# Designing a nanobody against a Vibrio AAA+ ATPase domain-containing protein

Target, a Vibrio AAA+ ATPase domain-containing protein or possibly one domain of it: MIILNAIAFDSSHIHWDRFSKPTETKQIEFEFKPGVNVVIGHNGAGKSTLLKSVREYLFGKSKPNGIRISSTKSDDKEMVYFFMSEDNIPSLNLNQITPFDQNFMHKTVYWMDRKEMSSGMNTNAMLKEAEKLSKEASLVFFDEPEQALDAKAMIQLQKMIKKIAKHSQVVLVTHHPALILMKGVNIIEINKEQPYLDDVKTLVSGLM

Starting nanobody, numbered sequentially like the target: EVQLVESGGGLVQAGGSLRLSCVASGINIGLVIMAWYRQPPGNERDWVATIIGRRTKYADSVKGRFTVSRDNAKNTLYLQMNSLEPEDTATYYCWDNAWNIWGQGTLVTVSS

Folding the sequences together gives this model.
């Protein structure tokens, strides 16, 4: 099992300006906890860049400069799974249940609009697949999974994240209030000098 | 840059065998979830097989006939296809989870 404890960046990292106030610090560290970790910030603050830097560190041909990852490792499950946004989706069979499916929200939305489609694909089948994932992967990343989802689909996404978080550490990059304000999540704010969480709370309260 | 390049497709008679290769660059395939998909002519892209760590998973239509494997030293994913049927005719694609990238595909034609 891989559990992230911290990710640290220093000024030699190619995307350093995304993570820090350049005038004041030479290193920044993001601390992670078991369960759901939600990485937040204003648009352009470097949320997706954080995940892409971790991806390059873990699976790239060489490790990037200026990044260090602190983790706890177990022998029994070592897989890291990504739910990444796609710019282009090939013509996939939306009626097929696929293990570790990166397009699970696309399929979920498709099925929510259907009453009599064939064979096994439905929101319950996707939740069952999410539980299987949680038993096989130790760490799961979501990169803005909420794009183009209505409220009903957002509820389904929250259920899937909770299913996955039963046995996996989750790192979720989002700016959406419905994900940021989920109960029991650990908030990781990319730019602590321009806090985004306060804006989210103001928006939801209706007091502005 | 991450690339996936499939090869080994071709024309084969029913009952025959082929082995497809997917050579990866820019990525360490031993650490990544990878899969094979196939797209029959004029149809959607169907899932075939997935490899995750030491585990493998297969679509029901290929179970027992196809085997996914990898060679980490060559950074290459394989699909061994046995007892081929005309319904296996498709362009076969290699896919990786971490970058969500597809290869260009390799065509397999199974004649009756």
């Amino acid at each position: 099992m891989i559990i992230l404890n911290a990710i640290a960046f220093d000024s030699s990292h190619i995307h350093w300006d995304r993570f820090s106030k350049p005038t004041e610090t030479k290193q920044i560290e993001f601390e992670f906890k078991p369960g759901v970790n939600v990485v937040i910030g204003h648009n352009g603050a470097g949320k997706s860049t954080l995940l892409k830097s971790v991806r390059e560190y873990l699976f790239g041909k060489s490790k990037p400069n200026g990044i260090r990852i602190s983790s706890t490792k177990s022998d029994d499950k070592e897989m890291v799974y990504f739910f990444m946004s796609e710019d282009n989706i090939p013509s996939l069979n939306l009626n097929q249940i696929t293990p570790f499916d990166q397009n699970f929200m696309h399929k979920t939305v498709y099925w929510m609009d259907r009453k009599e489609m064939s064979s096994g694909m439905n929101t319950n089948a996707m939740l069952k697949e999410a539980e299987k994932l949680s038993k096989e992967a130790s760490l799961v990343f979501f990169d803005e999974p909420e794009q183009a989802l209505d409220a009903k689909a957002m509820i389904q996404l929250q259920k899937m994240i909770k299913k996955i978080a039963k046995h996996s550490q989750v790192v979720l990059v989002t700016h959406h209030p419905a994900l940021i304000l989920m109960k029991g999540v650990n908030i990781i704010e990319i730019n602590k000098e321009q806090p985004y969480l306060d804006d989210v709370k103001t928006l939801v309260s209706g007091l502005m | 840059e991450v690339q996936l390049v499939e090869s080994g497709g071709g024309l084969v008679q029913a009952g025959g065998s082929l082995r497809l290769s997917c050579v990866a660059s820019g990525i360490n395939i031993g650490l990544v979830i990878m899969a094979w998909y196939r797209q029959p002519p004029g149809n959607e892209r169907d899932w075939v097989a997935t490899i995750i760590g030491r585990r493998t998973k297969y679509a029901d239509s290929v179970k027992g006939r196809f085997t996914v494997s990898r060679d980490n030293a060559k950074n290459t994913l394989y699909l061994q296809m046995n007892s081929l049927e005309p319904e296996d005719t498709a362009t076969y694609y290699c896919w990786d989870n971490a970058w969500n990238i597809w290869g260009q595909g390799t065509l397999v034609t199974v004649s009756s």

All structures and binding changes described here were predicted by computation, and none was checked by experiment.

## CDR3 and CDR2

The first candidate carried W99->Y in CDR3, where the tryptophan lay against R55, E56 and F59 of a target helix. The edit was predicted to be neutral. Tyrosine kept the R55 contact and lost F59, perhaps compensating with its new hydrogen bond to E56. The starting design remained the baseline.

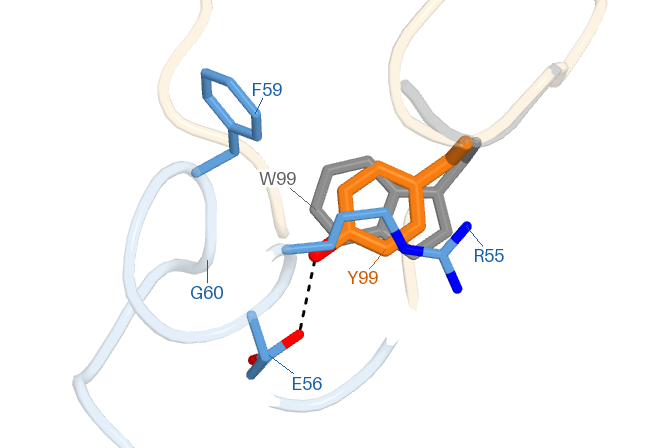
W99->Y near target R55, E56 and F59, with the old side chain gray, the new one orange and target residues blue. Dashes in these pictures mark polar contacts in a single prediction; the description keeps to bonds found in a majority of the models.

Next door, N100->H replaced an asparagine resting on target Q102. Predicted affinity hardly moved. Histidine also reached target M84, and binder W95 hydrogen-bonded to Q102, but these additions brought no evident benefit.

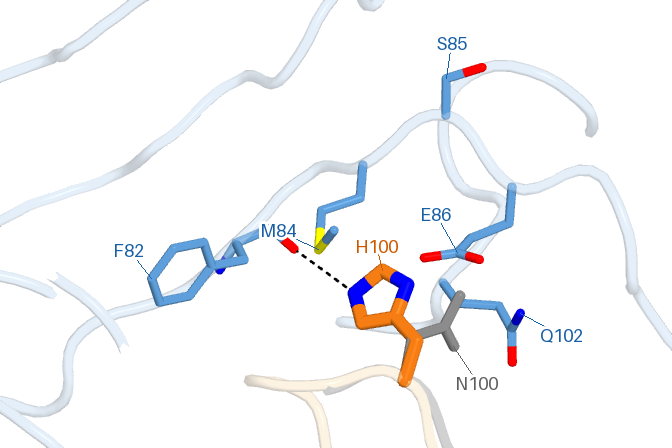
N100->H near target M84 and Q102.

In CDR2, G53->F put a ring where glycine had grazed target M79. This candidate ranked about level with the baseline. Phenylalanine only brushed target E78, so its bulk probably went unused.

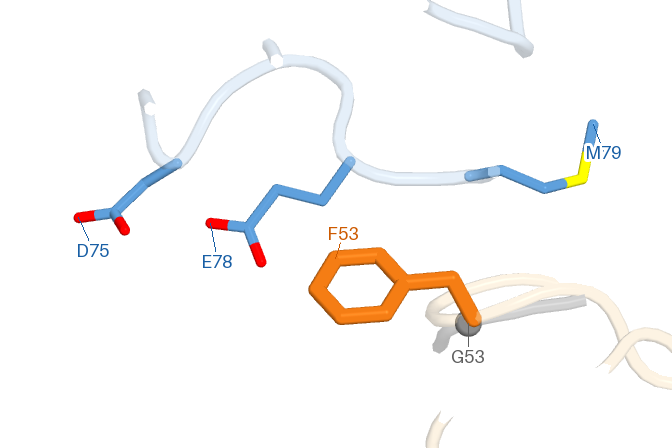
G53->F near target E78 and M79.

W99->D exchanged the tryptophan on the target helix for a small acid. The candidate came out far behind in the prediction. Aspartate formed a salt bridge with target R55 but gave up the packing, and binder W102 shifted from target P90 and L92 to I89. A charge pair apparently could not replace a broad aromatic face.

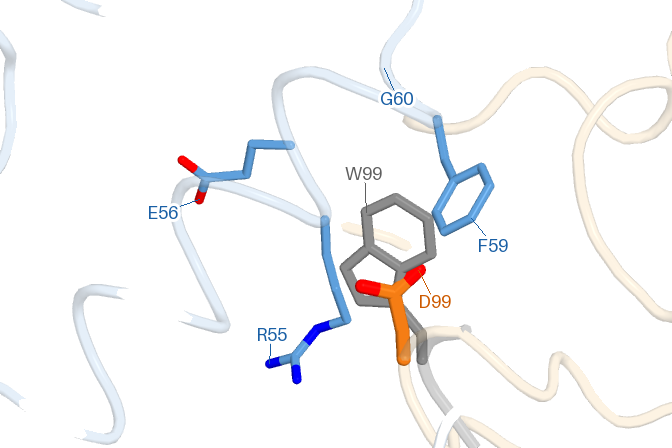
W99->D near target R55, E56 and F59.

K57->E/W99->R altered the same tryptophan and a CDR2 lysine that touched target P99 and F100 and paired with E136. The pair was predicted to be strongly deleterious, and no reliable complex emerged. Either edit might have caused repulsion, since glutamate would face target E136 and arginine would face target R55.

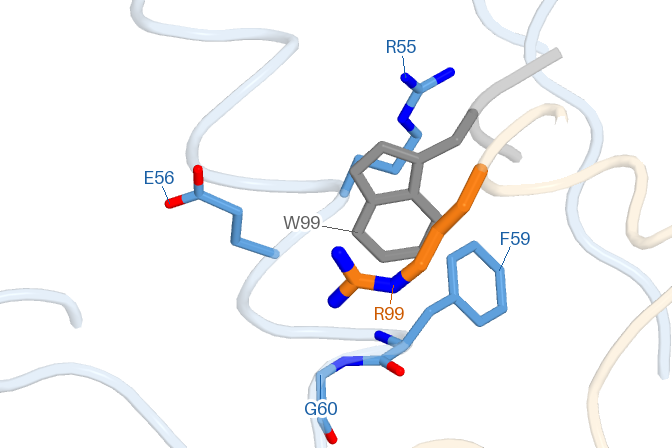
W99->R near target R55, E56 and F59.

N97->Y enlarged a CDR3 residue that sat against target Y81 and hydrogen-bonded to Q102 and the backbone of F82. Predicted affinity decreased sharply, and the binding pose became uncertain. Asparagine's compact amide likely fitted the edge of this target strand in a way a large ring could not.

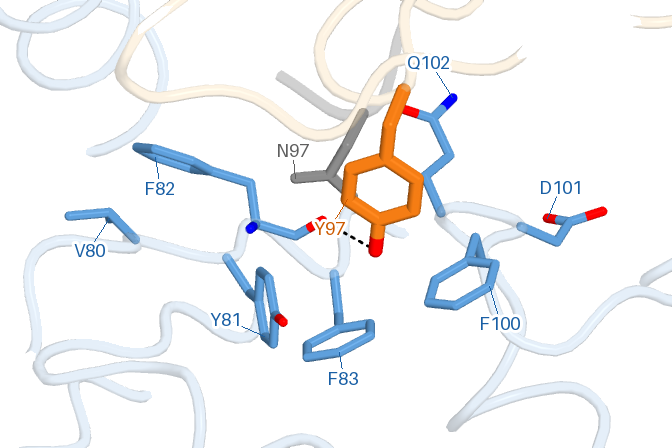
N97->Y near target Y81, F82 and Q102.

N100->T placed a branched side chain where asparagine leaned on target Q102. It ranked lower. Threonine scarcely reached Q102, and losing that packing may have been the cost.

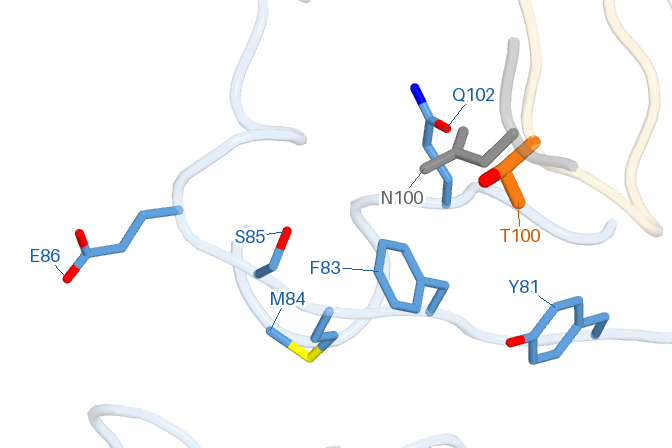
N100->T near target M84 and Q102.

## CDR2 and CDR1 around target F100, Y81 and F59

I52->F changed the CDR2 isoleucine lying on target M79 and F100. This candidate was predicted to bind more tightly and became the baseline. Phenylalanine kept F100 and contacted E136 in place of M79. The broader ring probably covered this patch better, with an aromatic partner in F100.

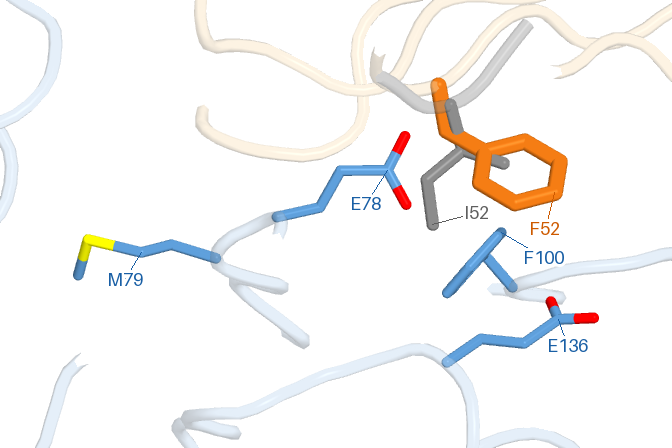
I52->F near target M79, F100 and E136.

L31->K/I33->V edited CDR1, where leucine touched target F59 and isoleucine now touched only target F100. The pair came out ahead in the prediction and was carried forward. Lysine stayed on F59, plausibly through the hydrocarbon part of its side chain, while valine settled against target M79 and Y81. The smaller valine may have fitted better, but neither edit was tested alone.

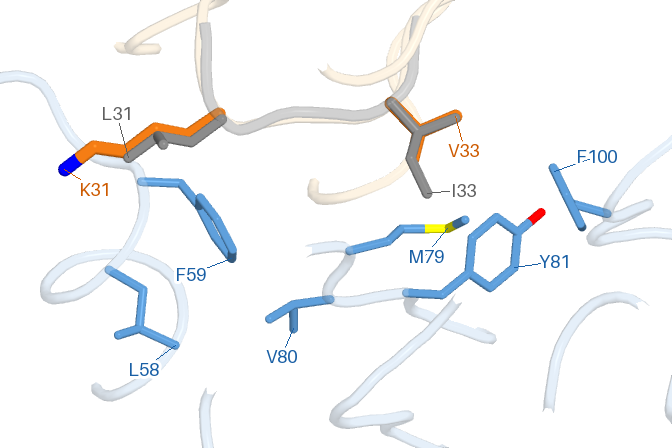
L31->K/I33->V near target F59, M79, Y81 and F100.

## Contacts around target E136, Q102 and P99

R55->V/N100->D removed the binder's CDR2 arginine, salt-bridged to target E136, and an asparagine that now contacted target M84 and hydrogen-bonded to Q102. The candidate ranked far lower. Valine touched E136 without pairing its charge, and aspartate kept only packing on Q102. Both edits made the binder more negative near acidic target residues, E136 and E86, so either could have contributed.

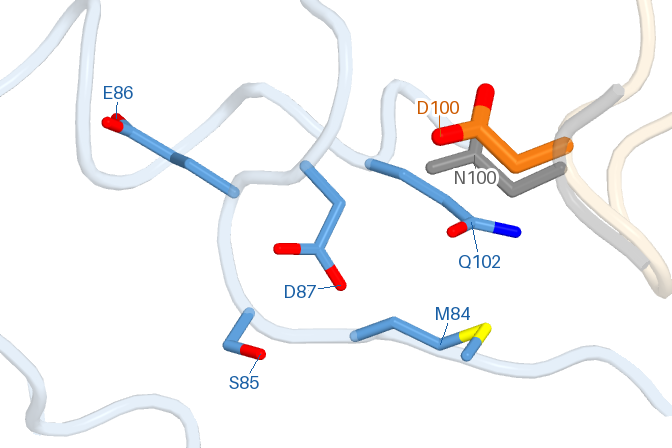
N100->D near target M84, E86 and Q102.

N100->V changed only that asparagine beside target M84 and Q102. Predicted affinity was essentially unchanged. Valine touched both residues and E86, although the side-chain hydrogen bond to Q102 disappeared, as did one from binder N97's backbone. Packing may thus have sufficed here, though valine and the similarly shaped threonine were tested on different baselines.

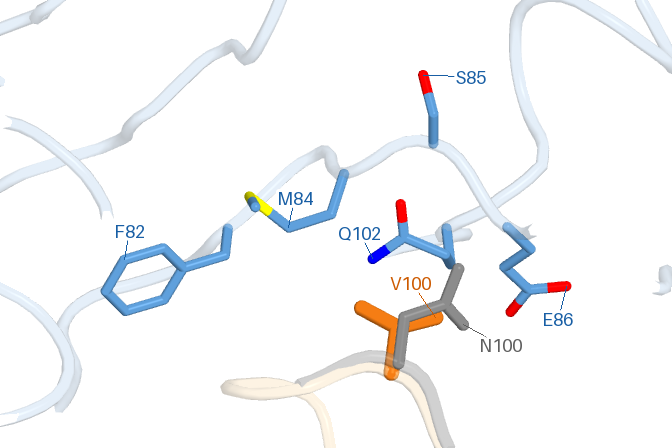
N100->V near target M84, E86 and Q102.

V33->I/K57->N restored isoleucine where valine met target M79 and Y81, and shortened the lysine lying across target P99 and F100. The candidate was predicted to bind more weakly. Isoleucine kept valine's partners, whereas asparagine lost F100. That suggested the lysine's length mattered, although crowding by isoleucine could not be excluded.

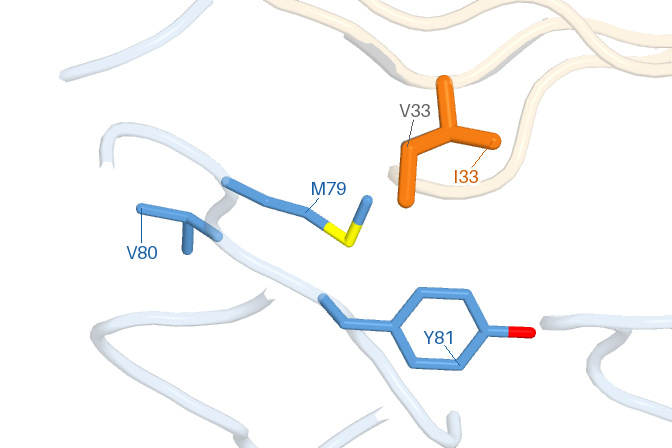
V33->I near target M79 and Y81.

## The CDR loops along target R55 to G60 and E78 to F82

N28->R lengthened a CDR1 residue whose backbone hydrogen-bonded to that of target F59. Predicted affinity increased, making this the new baseline. Arginine preserved that bond, lay against target G60 and hydrogen-bonded to its backbone, while binder K31 gained contact with target M1. A long hydrogen-bond donor probably suited the accessible backbone just beyond the helix.

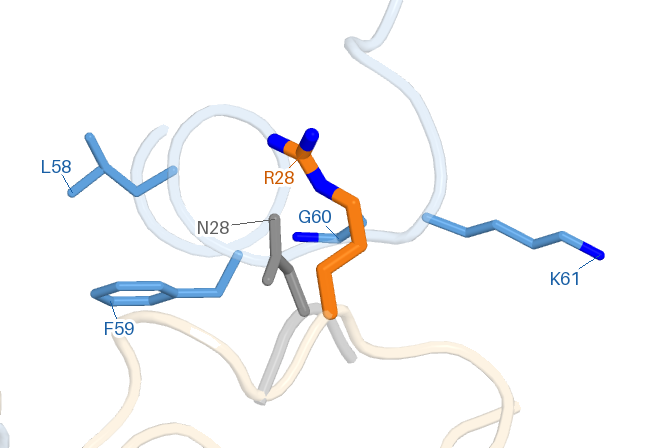
N28->R near target F59 and G60.

R54->Y/W99->G replaced a CDR2 arginine, held to target E78 by a salt bridge and a backbone hydrogen bond, along with the tryptophan on the helix. This pair came out far behind in the prediction. Tyrosine found no stable partner, glycine barely met target R55, and packing shifted elsewhere in the interface. Given the earlier W99->D result, losing the ring was a likely contributor.

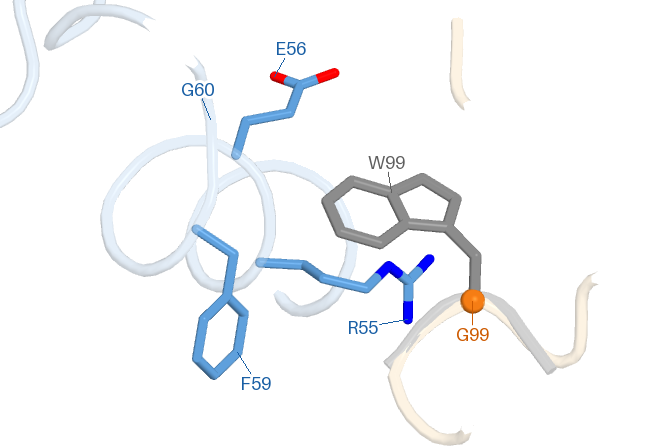
W99->G near target R55, E56 and F59.

N97->G/W99->R changed both the asparagine against target Y81 and F82 and the tryptophan against target R55, E56 and F59. It ranked much lower, with no dependable pose. Losing the amide's hydrogen bond or the aromatic packing could each explain this, and their effects could not be separated.

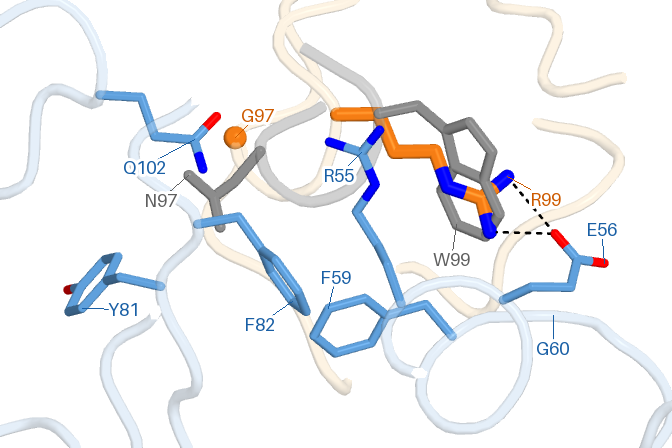
N97->G/W99->R near target R55, F59, Y81 and F82.

G53->V/R54->G edited the glycine skimming target E78 and the arginine paired with it. The combination was predicted to be neutral. Valine packed against E78 and M79, the new glycine made no lasting contact, and binder K31 lost target M1. Either the salt bridge contributed little or valine's packing made up for it.

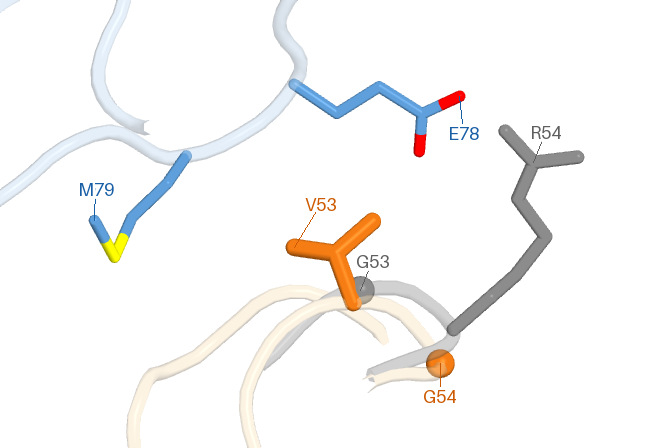
G53->V/R54->G near target E78 and M79.

N97->D/A98->K introduced charges at the asparagine on target Y81 and F82 and at an alanine nestled among target R55, F59 and F82, its backbone bonded to R55. Predicted affinity decreased steeply, and the complex could not be modelled with confidence. Aspartate lacks asparagine's side-chain hydrogen-bond donor, and lysine may have been too large and too positive beside target R55. Either could have been responsible.

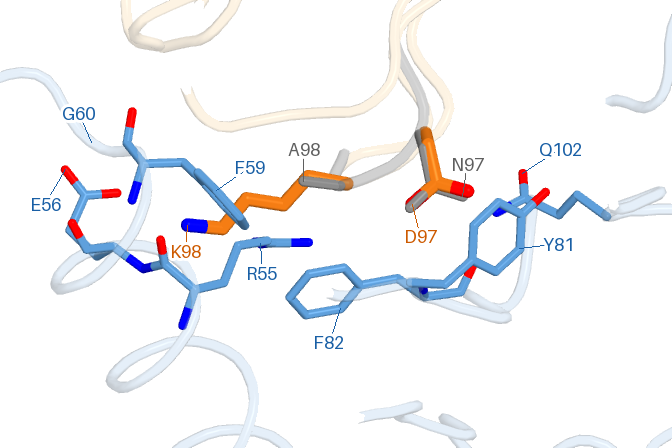
N97->D/A98->K, laid onto the earlier design's pose, near target R55, F59, Y81 and F82.

## The whole interface

The best design combined N28->R/L31->K/I33->V/I52->F. It came out far ahead of the start in the prediction, with a confidently modelled interface.

Final nanobody: EVQLVESGGGLVQAGGSLRLSCVASGIRIGKVVMAWYRQPPGNERDWVATIFGRRTKYADSVKGRFTVSRDNAKNTLYLQMNSLEPEDTATYYCWDNAWNIWGQGTLVTVSS

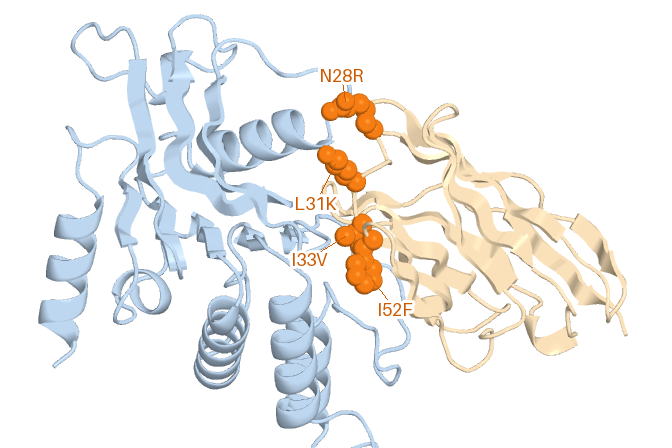
The final complex, with the target pale blue, the binder pale orange and side chains that differ from the start as orange spheres.

The predictions favored keeping the center of the binder's CDR3: an amide at 97 to bond to the target F82 backbone, a small residue at 98, and tryptophan or tyrosine at 99 against the target helix. Every candidate that replaced N97 or removed the ring at 99 ranked far lower. Alanine 98 was changed only together with N97, so its role was less certain.

Around this center, the predictions favored an aromatic residue at binder position 52 against target F100, arginine at 28 reaching target G60, and lysine 31 with valine 33 as a pair. Paired edits also tentatively supported long, basic side chains at binder positions 55, near target E136, and 57, across target P99 and F100. Binder position 53 tolerated bulk, and 100 accepted histidine or valine, though threonine ranked lower. Framework residues 44 to 47 and 102 contacted the target loop from P90 to P99 but were never varied.

The predictions argued against shrinking or charging binder position 99, enlarging 97 and, less conclusively, placing acids at 57, 97 or 100.